Designing a nanobody against a peptidase S9 domain

The binder covers a patch of strand and loop, flanked by helices, where hydrophobic side chains lie among lysines and arginines. This surface belongs to a peptidase S9 prolyl oligopeptidase catalytic domain-containing protein from a Gammaproteobacteria bacterium, and the binder is a nanobody (VHH) of 115 residues. All structures and binding outcomes here are computed predictions, and none has been measured.

Target sequence: MIVVSAANSGNDANVLDRREPLAVLAAHNVLQRYRIDPSRVYVGGFSGGSRVALRLALGYPDLFHAALLNAGSDPIGDAQIPLPPVPLFHQFQESTRLVYLTGKNDNEHLDQDARSRRSMQDWCVFDVAIKTMPWIGHEAADPTEFDRALTALTGDRREADKLGGCRAHIETQLAAQLREVEDLIANNKSEQARAALSKIDARYGGLAAPRSIELAEKIDPADAGRRARRD

Starting nanobody sequence: QVQLQESGGGLVQAGGSLRLSCAASGSTFSKNYVTWYRQAPGKQREWVATMLPDGFTDYASSVEGRFTLSRDNAKNTVYLQMNSLKPEDTAVYYCNLKKGSKDYWGQGTQVTVSS

Structure prediction before any mutation:
Amino acid sequence: MIVVSAANSGNDANVLDRREPLAVLAAHNVLQRYRIDPSRVYVGGFSGGSRVALRLALGYPDLFHAALLNAGSDPIGDAQIPLPPVPLFHQFQESTRLVYLTGKNDNEHLDQDARSRRSMQDWCVFDVAIKTMPWIGHEAADPTEFDRALTALTGDRREADKLGGCRAHIETQLAAQLREVEDLIANNKSEQARAALSKIDARYGGLAAPRSIELAEKIDPADAGRRARRD
Amino acid sequence: QVQLQESGGGLVQAGGSLRLSCAASGSTFSKNYVTWYRQAPGKQREWVATMLPDGFTDYASSVEGRFTLSRDNAKNTVYLQMNSLKPEDTAVYYCNLKKGSKDYWGQGTQVTVSS
């Protein structure tokens, strides 16, 4: 097992500008130097680093196949963490494991985890495990609790028979909402179309691409012209 | 006032099964953490299993695969099904309910596993 931590990735680093790129680069460098099983590359962190780990697992499911979320998590979708495009999100649902690891006395982060897990259920993410630390609060896992969490990360994937039906329901709802925007555009209701499309983008993120982008251009041809002149 | 009552302990041969119960009054299990601990004579209290408010469960490595938590909301009772019992499982078993930052304990129930 190789453990990698990127330099200059402390709590002062911006999540999107520094901590995520540094983690991806570090994984890439290890893969270049060592014979690594690509299906056994994992990401983890504590507190703020755990929130970064969740974002990495969601955004790069072709690189990171499990996330250890030690005392830090967020909901996905619904303008929280944007969902990636369909091919990547399908891979996340099918092959990524999430392990939540939070101290029993860490009420704030237990509440965050509950909201995060609710969003996983809402978005058909079923390969979720919880490991408790029965005696501690907001602390990084000790070696014993870390070993239990690592075993959960590398264990057999739970079968999700309900994934197909759950996913189909979400995709049917998205398609219907996009058709509503198309109808509003066809009836010259640009303000209503823009509002409806903004709600779609906030909820679905990258799942709505590229169609949501195409519809945005149809709604505001004059705005697209103004943007082009500015460039 | 929150009160917990454990029951279902007893003497059983190795390989046997028991089902422990923890009944609560003054609070509900569906909103709170429920944990089973055990303590053998001369040993420290050991964590056994936890059920989270949303129904997720976690188990100590020594009991995983053999013990199962469940909840009956109508009876406000949590169960610990213990299968494939070993002499090492001999202990007093305690139910704990965590409500916010407060912990509530039952009196315990004795489990004895003979070889």

Residues are numbered sequentially along each chain, without an antibody numbering scheme. Each design is made from the current lead and compared with it, beginning with the starting nanobody.

Q: Binder Thr35, in CDR1, forms a hydrogen bond with Lys104 in a target loop. What does T35V do?

A: The design ranks about the same, so the lead is unchanged. Valine has a similar shape but no hydroxyl, and it simply rests against Lys104. Binder Tyr37 also loses its hydrogen bond to that lysine. With several binder groups surrounding Lys104, these two bonds may be dispensable.

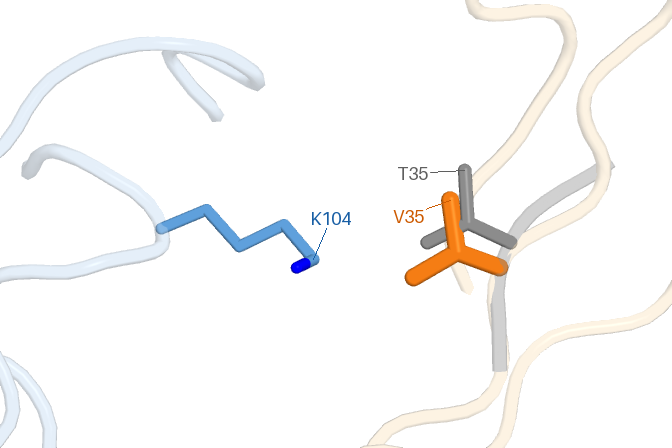
T35V beside target Lys104, with the old side chain in gray, the new one in orange and target residues in blue. Only one of the repeated predictions is pictured each time, with dashes for its possible hydrogen bonds; the text goes by what most predictions agree on, which may be fewer bonds.

Q: Binder Asp58, in CDR2, makes salt bridges with target Lys131 and Arg148, lies against Lys131, and hydrogen-bonds to Thr132, including its backbone. How does D58N fare?

A: It ranks far worse and is dropped. The calculation cannot place this nanobody on the target with confidence, so there are no new contacts to describe. Asparagine keeps the size of aspartate but removes its charge, which suggests that a negative group between the two basic residues is important.

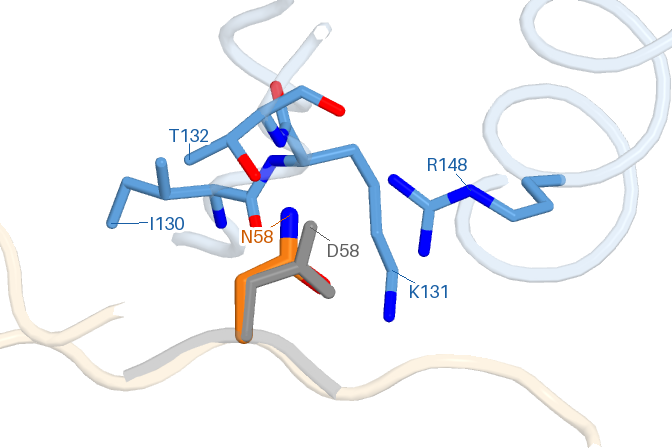
D58N laid onto the lead's pose, with target Ile130, Lys131, Thr132 and Arg148.

Q: The ring of binder Phe56, in CDR2, lies against target Arg117 in a helix and Val128 and Ile130 in a strand. What happens with F56L?

A: The calculation favors it, and F56L is carried forward in a new lead. Leucine contacts only Ile130. Elsewhere, binder Trp47 gains contact with target Thr132, while binder Thr35 loses its bond to Lys104 and binder Glu64 its salt bridge to Lys131. The contacts alone do not explain the gain, though a smaller hydrophobic side chain may let the loop settle more comfortably.

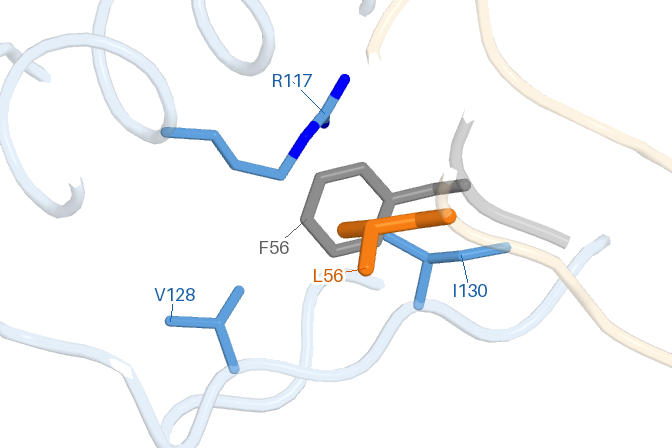
F56L with target Arg117, Val128 and Ile130.

Q: Binder Leu56 now sits against target Ile130. How does L56M compare?

A: The ranking hardly moves, and leucine stays. The longer, more flexible methionine reaches target Val128 and Ala129 as well as Ile130. Either side chain probably covers this hydrophobic spot adequately, and touching more residues brings no predicted benefit.

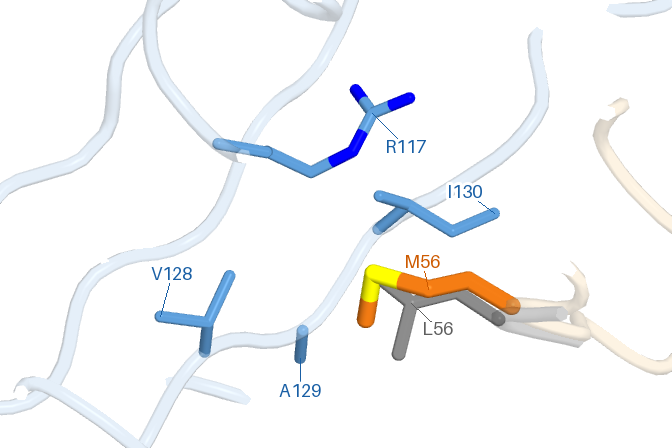
L56M with target Arg117, Val128, Ala129 and Ile130.

Q: Binder Leu52, in CDR2, touches target Ile130, and binder Asp103, in CDR3, pairs with target Lys104. What is the effect of L52I/D103E?

A: This design ranks better and becomes the current lead, keeping both substitutions along with F56L. Ile52 retains the Ile130 contact and adds one with target Arg117, while Glu103 preserves the salt bridge. Isoleucine's different branching may fit the surface more closely, or glutamate's extra reach may suit the lysine. Because they arrive together, neither can be given the credit.

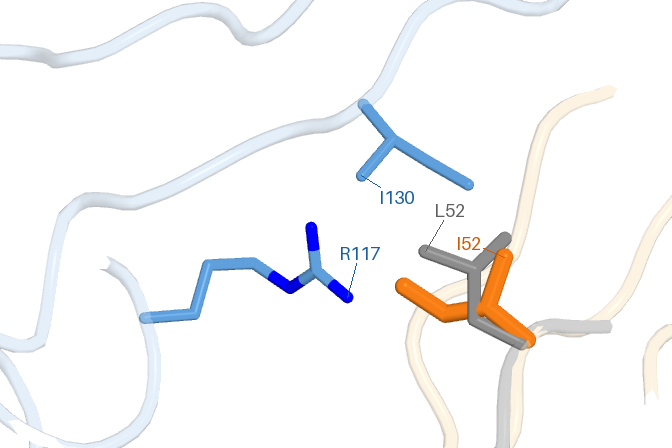
The L52I substitution with target Arg117 and Ile130.

Q: Binder Thr50, in CDR2, rests against Thr132 in a target loop. What comes of T50I?

A: The substitution is computed to be unfavorable, so threonine remains. Isoleucine still touches Thr132, but binder Asp58 loses one of its hydrogen bonds to that residue. The return of the bonds from binder Thr35 to Lys104 and from binder Glu64 to Lys131 does not compensate. A larger side chain here probably disturbs the polar contacts next door.

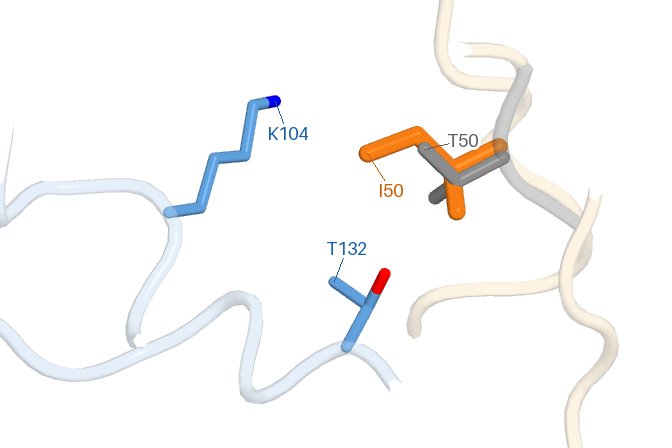
T50I with target Lys104 and Thr132.

Q: Binder Tyr33, in CDR1, leans on Leu110 in a target helix, and binder Asn96, in CDR3, hydrogen-bonds to target Lys104. Where does Y33N/N96D rank?

A: It comes out level with the lead and is not kept. Asn33 has no lasting contact with the target, while Asp96 turns the hydrogen bond into a salt bridge. Binder Thr50 gains a hydrogen bond to Thr132, binder Leu56 reaches Val128, and binder Asp58 no longer nestles against Thr132. The added charge pair may offset the lost ring, or both changes may matter little.

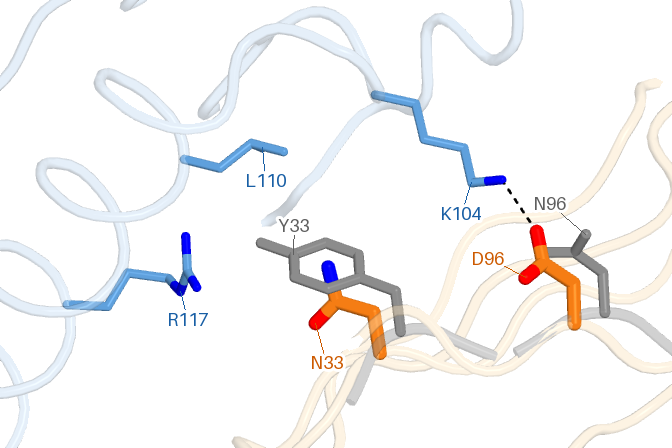
Y33N/N96D with target Lys104, Leu110 and Arg117.

Q: Binder Tyr33 touches target Leu110, and binder Tyr59, in CDR2, uses its backbone to hydrogen-bond with target Arg148. What does Y33F/Y59L do?

A: The calculation has no real preference, and the lead stands. Phe33 keeps the contact with Leu110, which needs no hydroxyl. Leu59 keeps the bond to Arg148, as one would expect of an interaction made by the main chain.

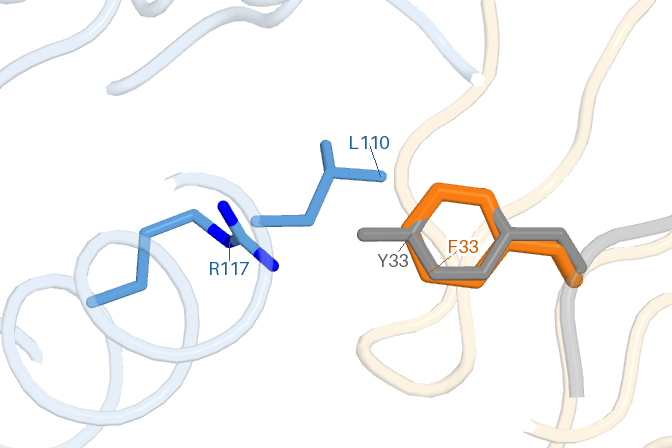
The Y33F substitution with target Leu110 and Arg117.

Q: In the current lead, binder Ile52 contacts target Arg117 and Ile130. Binder Asp58 lies along target Ile130, Lys131 and Thr132, with its salt bridges and hydrogen bonds in place. How does I52R/D58N fare?

A: It is strongly disfavored by the calculation and is discarded. No reliable binding arrangement emerges. An arginine close to target Arg117 could be repelled, but D58N already causes a large drop alone, so the effect of I52R cannot be separated out.

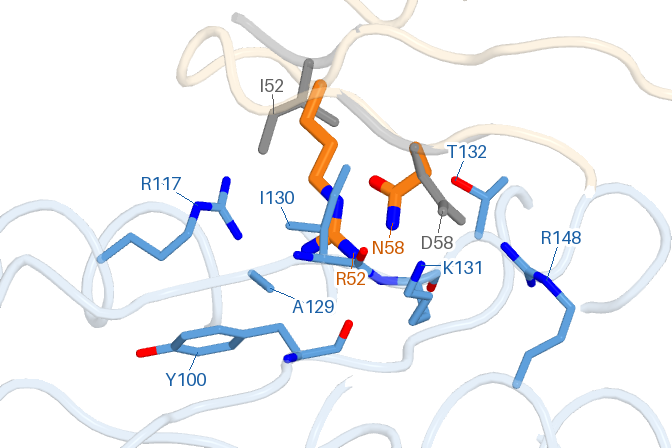
I52R/D58N laid onto the lead's pose, with target residues including Arg117, Ile130, Lys131, Thr132 and Arg148.

Q: Binder Asp58 links target Lys131, Thr132 and Arg148 and also touches Ile130. What happens with D58F?

A: This design ranks far worse, leaving the lead as it is. Its position on the target is too uncertain to read contacts from. Phenylalanine can form neither the salt bridges nor the side-chain hydrogen bonds, and hydrophobic bulk is apparently no substitute for them.

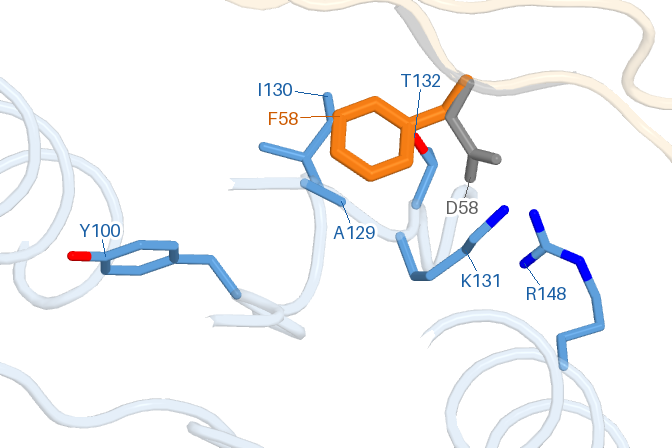
D58F laid onto the lead's pose, with target residues including Ile130, Lys131, Thr132 and Arg148.

Q: Binder Leu56 makes its contact with target Ile130. What is the effect of L56A?

A: It is expected to hurt greatly, and leucine is retained. Alanine only grazes Ile130. Three other binder contacts disappear: Trp47 with Thr132, Ile52 with Arg117 and Asp58 with Ile130. Binder Thr35 does regain its bond to Lys104. Taken with phenylalanine, leucine and methionine, this suggests that position 56 needs enough hydrophobic bulk to cover Ile130 and support its neighbours, with a medium size fitting best.

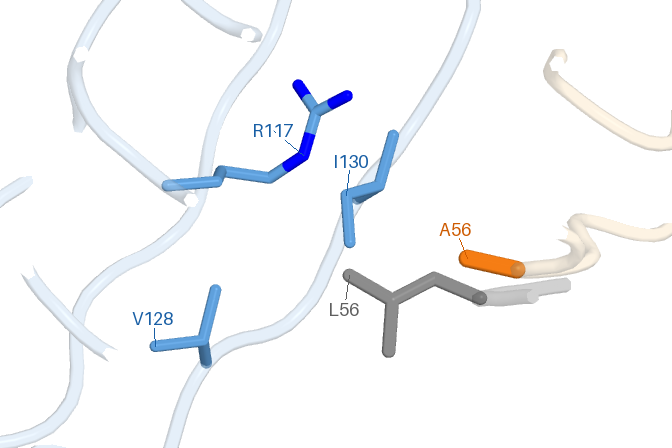
L56A with target Arg117, Val128 and Ile130.

Q: Binder Asp58 pairs with target Lys131 and Arg148 and hydrogen-bonds to Thr132. How does D58S compare?

A: The substitution is computed to be very unfavorable and is set aside. The prediction settles on no dependable complex. Serine can form hydrogen bonds, but it is short and neutral. As with asparagine, polarity without charge seems insufficient here.

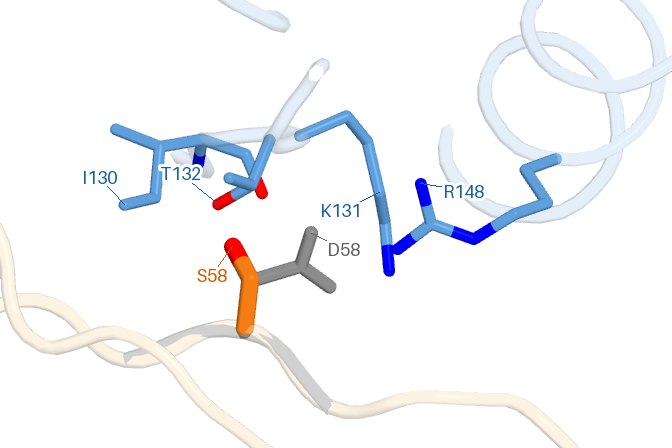
D58S laid onto the lead's pose, with target Ile130, Lys131, Thr132 and Arg148.

Q: Binder Thr50 sits against target Thr132. What comes of T50H?

A: The design ranks worse, so Thr50 stays. Histidine keeps the Thr132 contact, and binder Ser101 gains a hydrogen bond to target Asn107, but binder Asp58 again loses a hydrogen bond to Thr132. Polar histidine and nonpolar isoleucine share this loss, which points to their greater size as the likely cause.

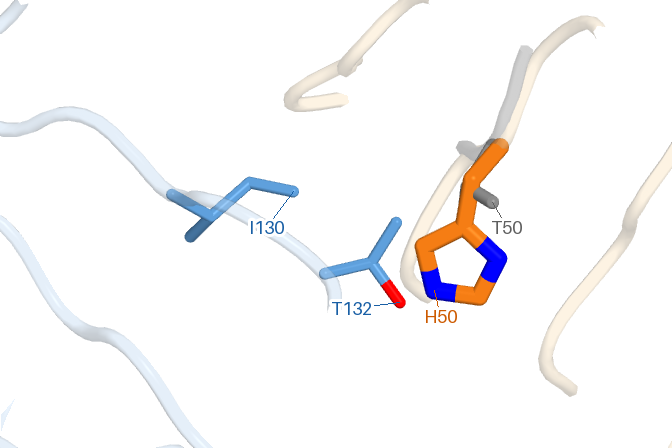
T50H with target Ile130 and Thr132.

Q: Binder Asp58 engages target Lys131, Thr132 and Arg148, while binder Gly100, in CDR3, just brushes target Asn107. Where does D58N/G100N rank?

A: It falls far below the lead in the ranking and is not kept. The modelled placement is again unreliable. Losing the charge at position 58 is probably enough to explain this. G100N does not rescue the design, and its own effect remains unknown.

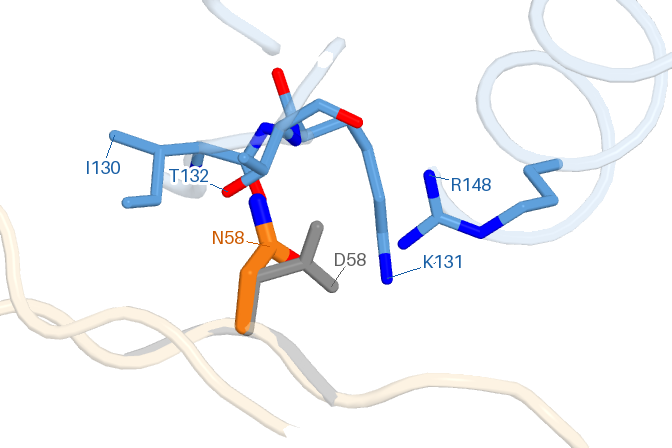
The D58N substitution laid onto the lead's pose, with target Ile130, Lys131, Thr132 and Arg148.

Q: Binder Asp54, in CDR2, forms a salt bridge with target Arg117. What does D54E do?

A: It is computed to be neutral, and aspartate remains. Glutamate makes the same salt bridge. The long, flexible arginine can probably accommodate either length of acidic side chain.

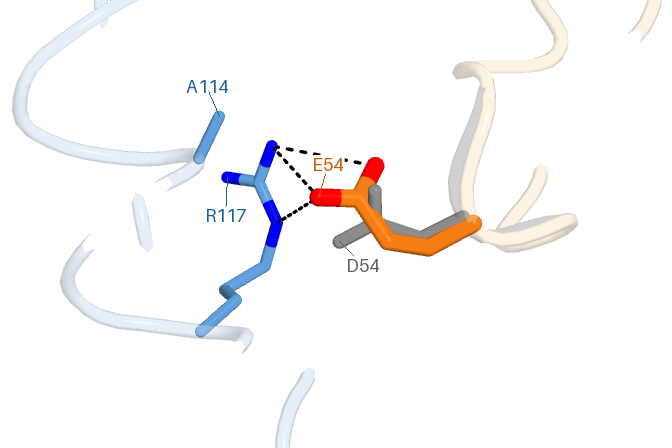
D54E with target Ala114 and Arg117.

Q: Binder Tyr33 rests on target Leu110, and binder Asp58 bonds with target Lys131, Thr132 and Arg148. How does Y33I/D58Y fare?

A: The calculation disfavors it heavily, and the lead is unchanged. No trustworthy model of the complex results. The substitutions are not separated, but the missing aspartate is the likelier cause, since every other replacement at position 58 behaves this way and other designs tolerate changes at position 33.

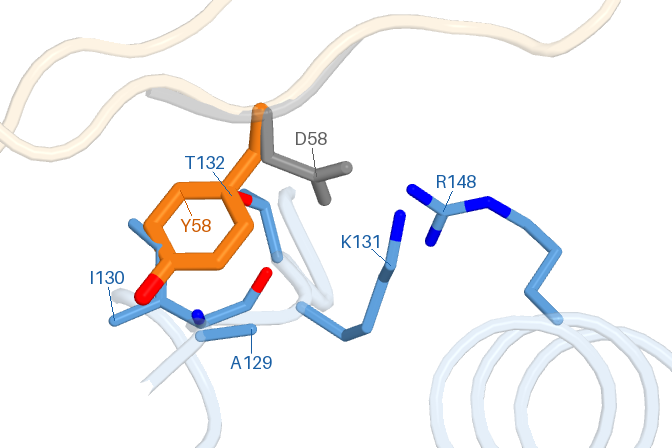
The D58Y substitution laid onto the lead's pose, with target Ala129, Ile130, Lys131, Thr132 and Arg148.

Q: Binder Tyr33 contacts target Leu110, and binder Asp54 pairs with target Arg117. What happens with Y33D/D54A?

A: The design ranks about the same and is not carried forward. Neither new residue holds a consistent contact with the target. Binder Leu56 reaches Val128, and binder Lys98 loses its hydrogen bond to the Lys104 backbone. The Leu110 contact and the Arg117 salt bridge both appear dispensable, although compensation between the two substitutions cannot be excluded.

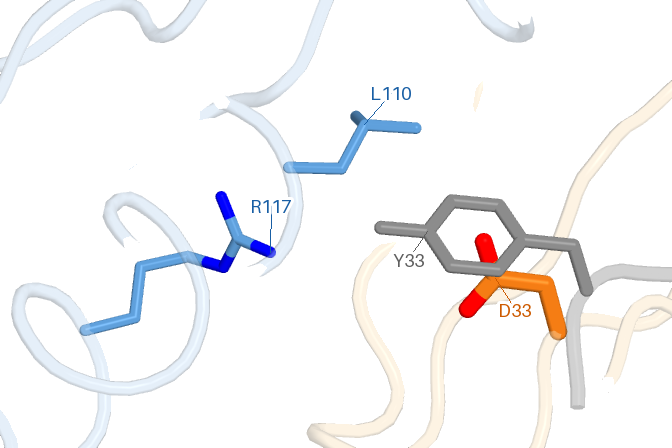
The Y33D substitution with target Leu110 and Arg117.

The best design overall is L52I/F56L/D103E. It ranks far better than the starting nanobody, and its predicted interface is moderately confident.

Final nanobody sequence: QVQLQESGGGLVQAGGSLRLSCAASGSTFSKNYVTWYRQAPGKQREWVATMIPDGLTDYASSVEGRFTLSRDNAKNTVYLQMNSLKPEDTAVYYCNLKKGSKEYWGQGTQVTVSS

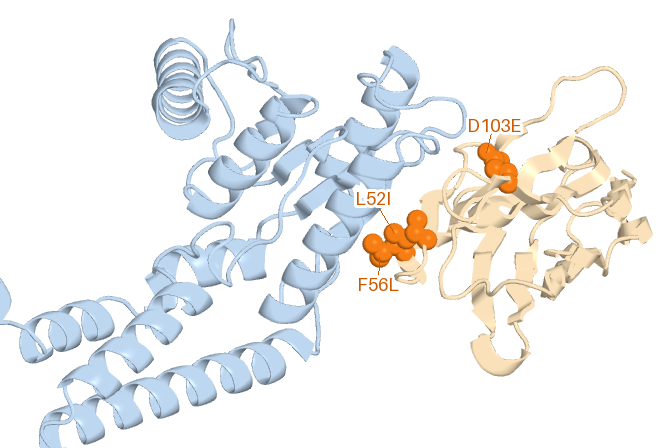
The final complex, with the target in pale blue, the binder in pale orange and the side chains that differ from the start as orange spheres.

What does this target want from a binder? The predictions favor an interface centred on CDR2, above all an aspartate at binder position 58 that pairs with target Lys131 and Arg148 and hydrogen-bonds to Thr132. Beside it, they favor a small threonine at 50 and a medium hydrophobic side chain, leucine or methionine, at 56 to cover target Ile130. Isoleucine at 52, against the same target residue, and glutamate at 103, paired with target Lys104, are favored as a combination.

Binder positions 33, 35, 54, 59 and 96 appear more forgiving, though several are tested only in pairs. The binder's framework residues Tyr37 and Trp47 touch the target's loops, and its Lys98 reaches Lys104 and Asn107, but their preferences are untested. The predictions advise against neutral residues at 58, larger side chains at 50 and a side chain as small as alanine at 56.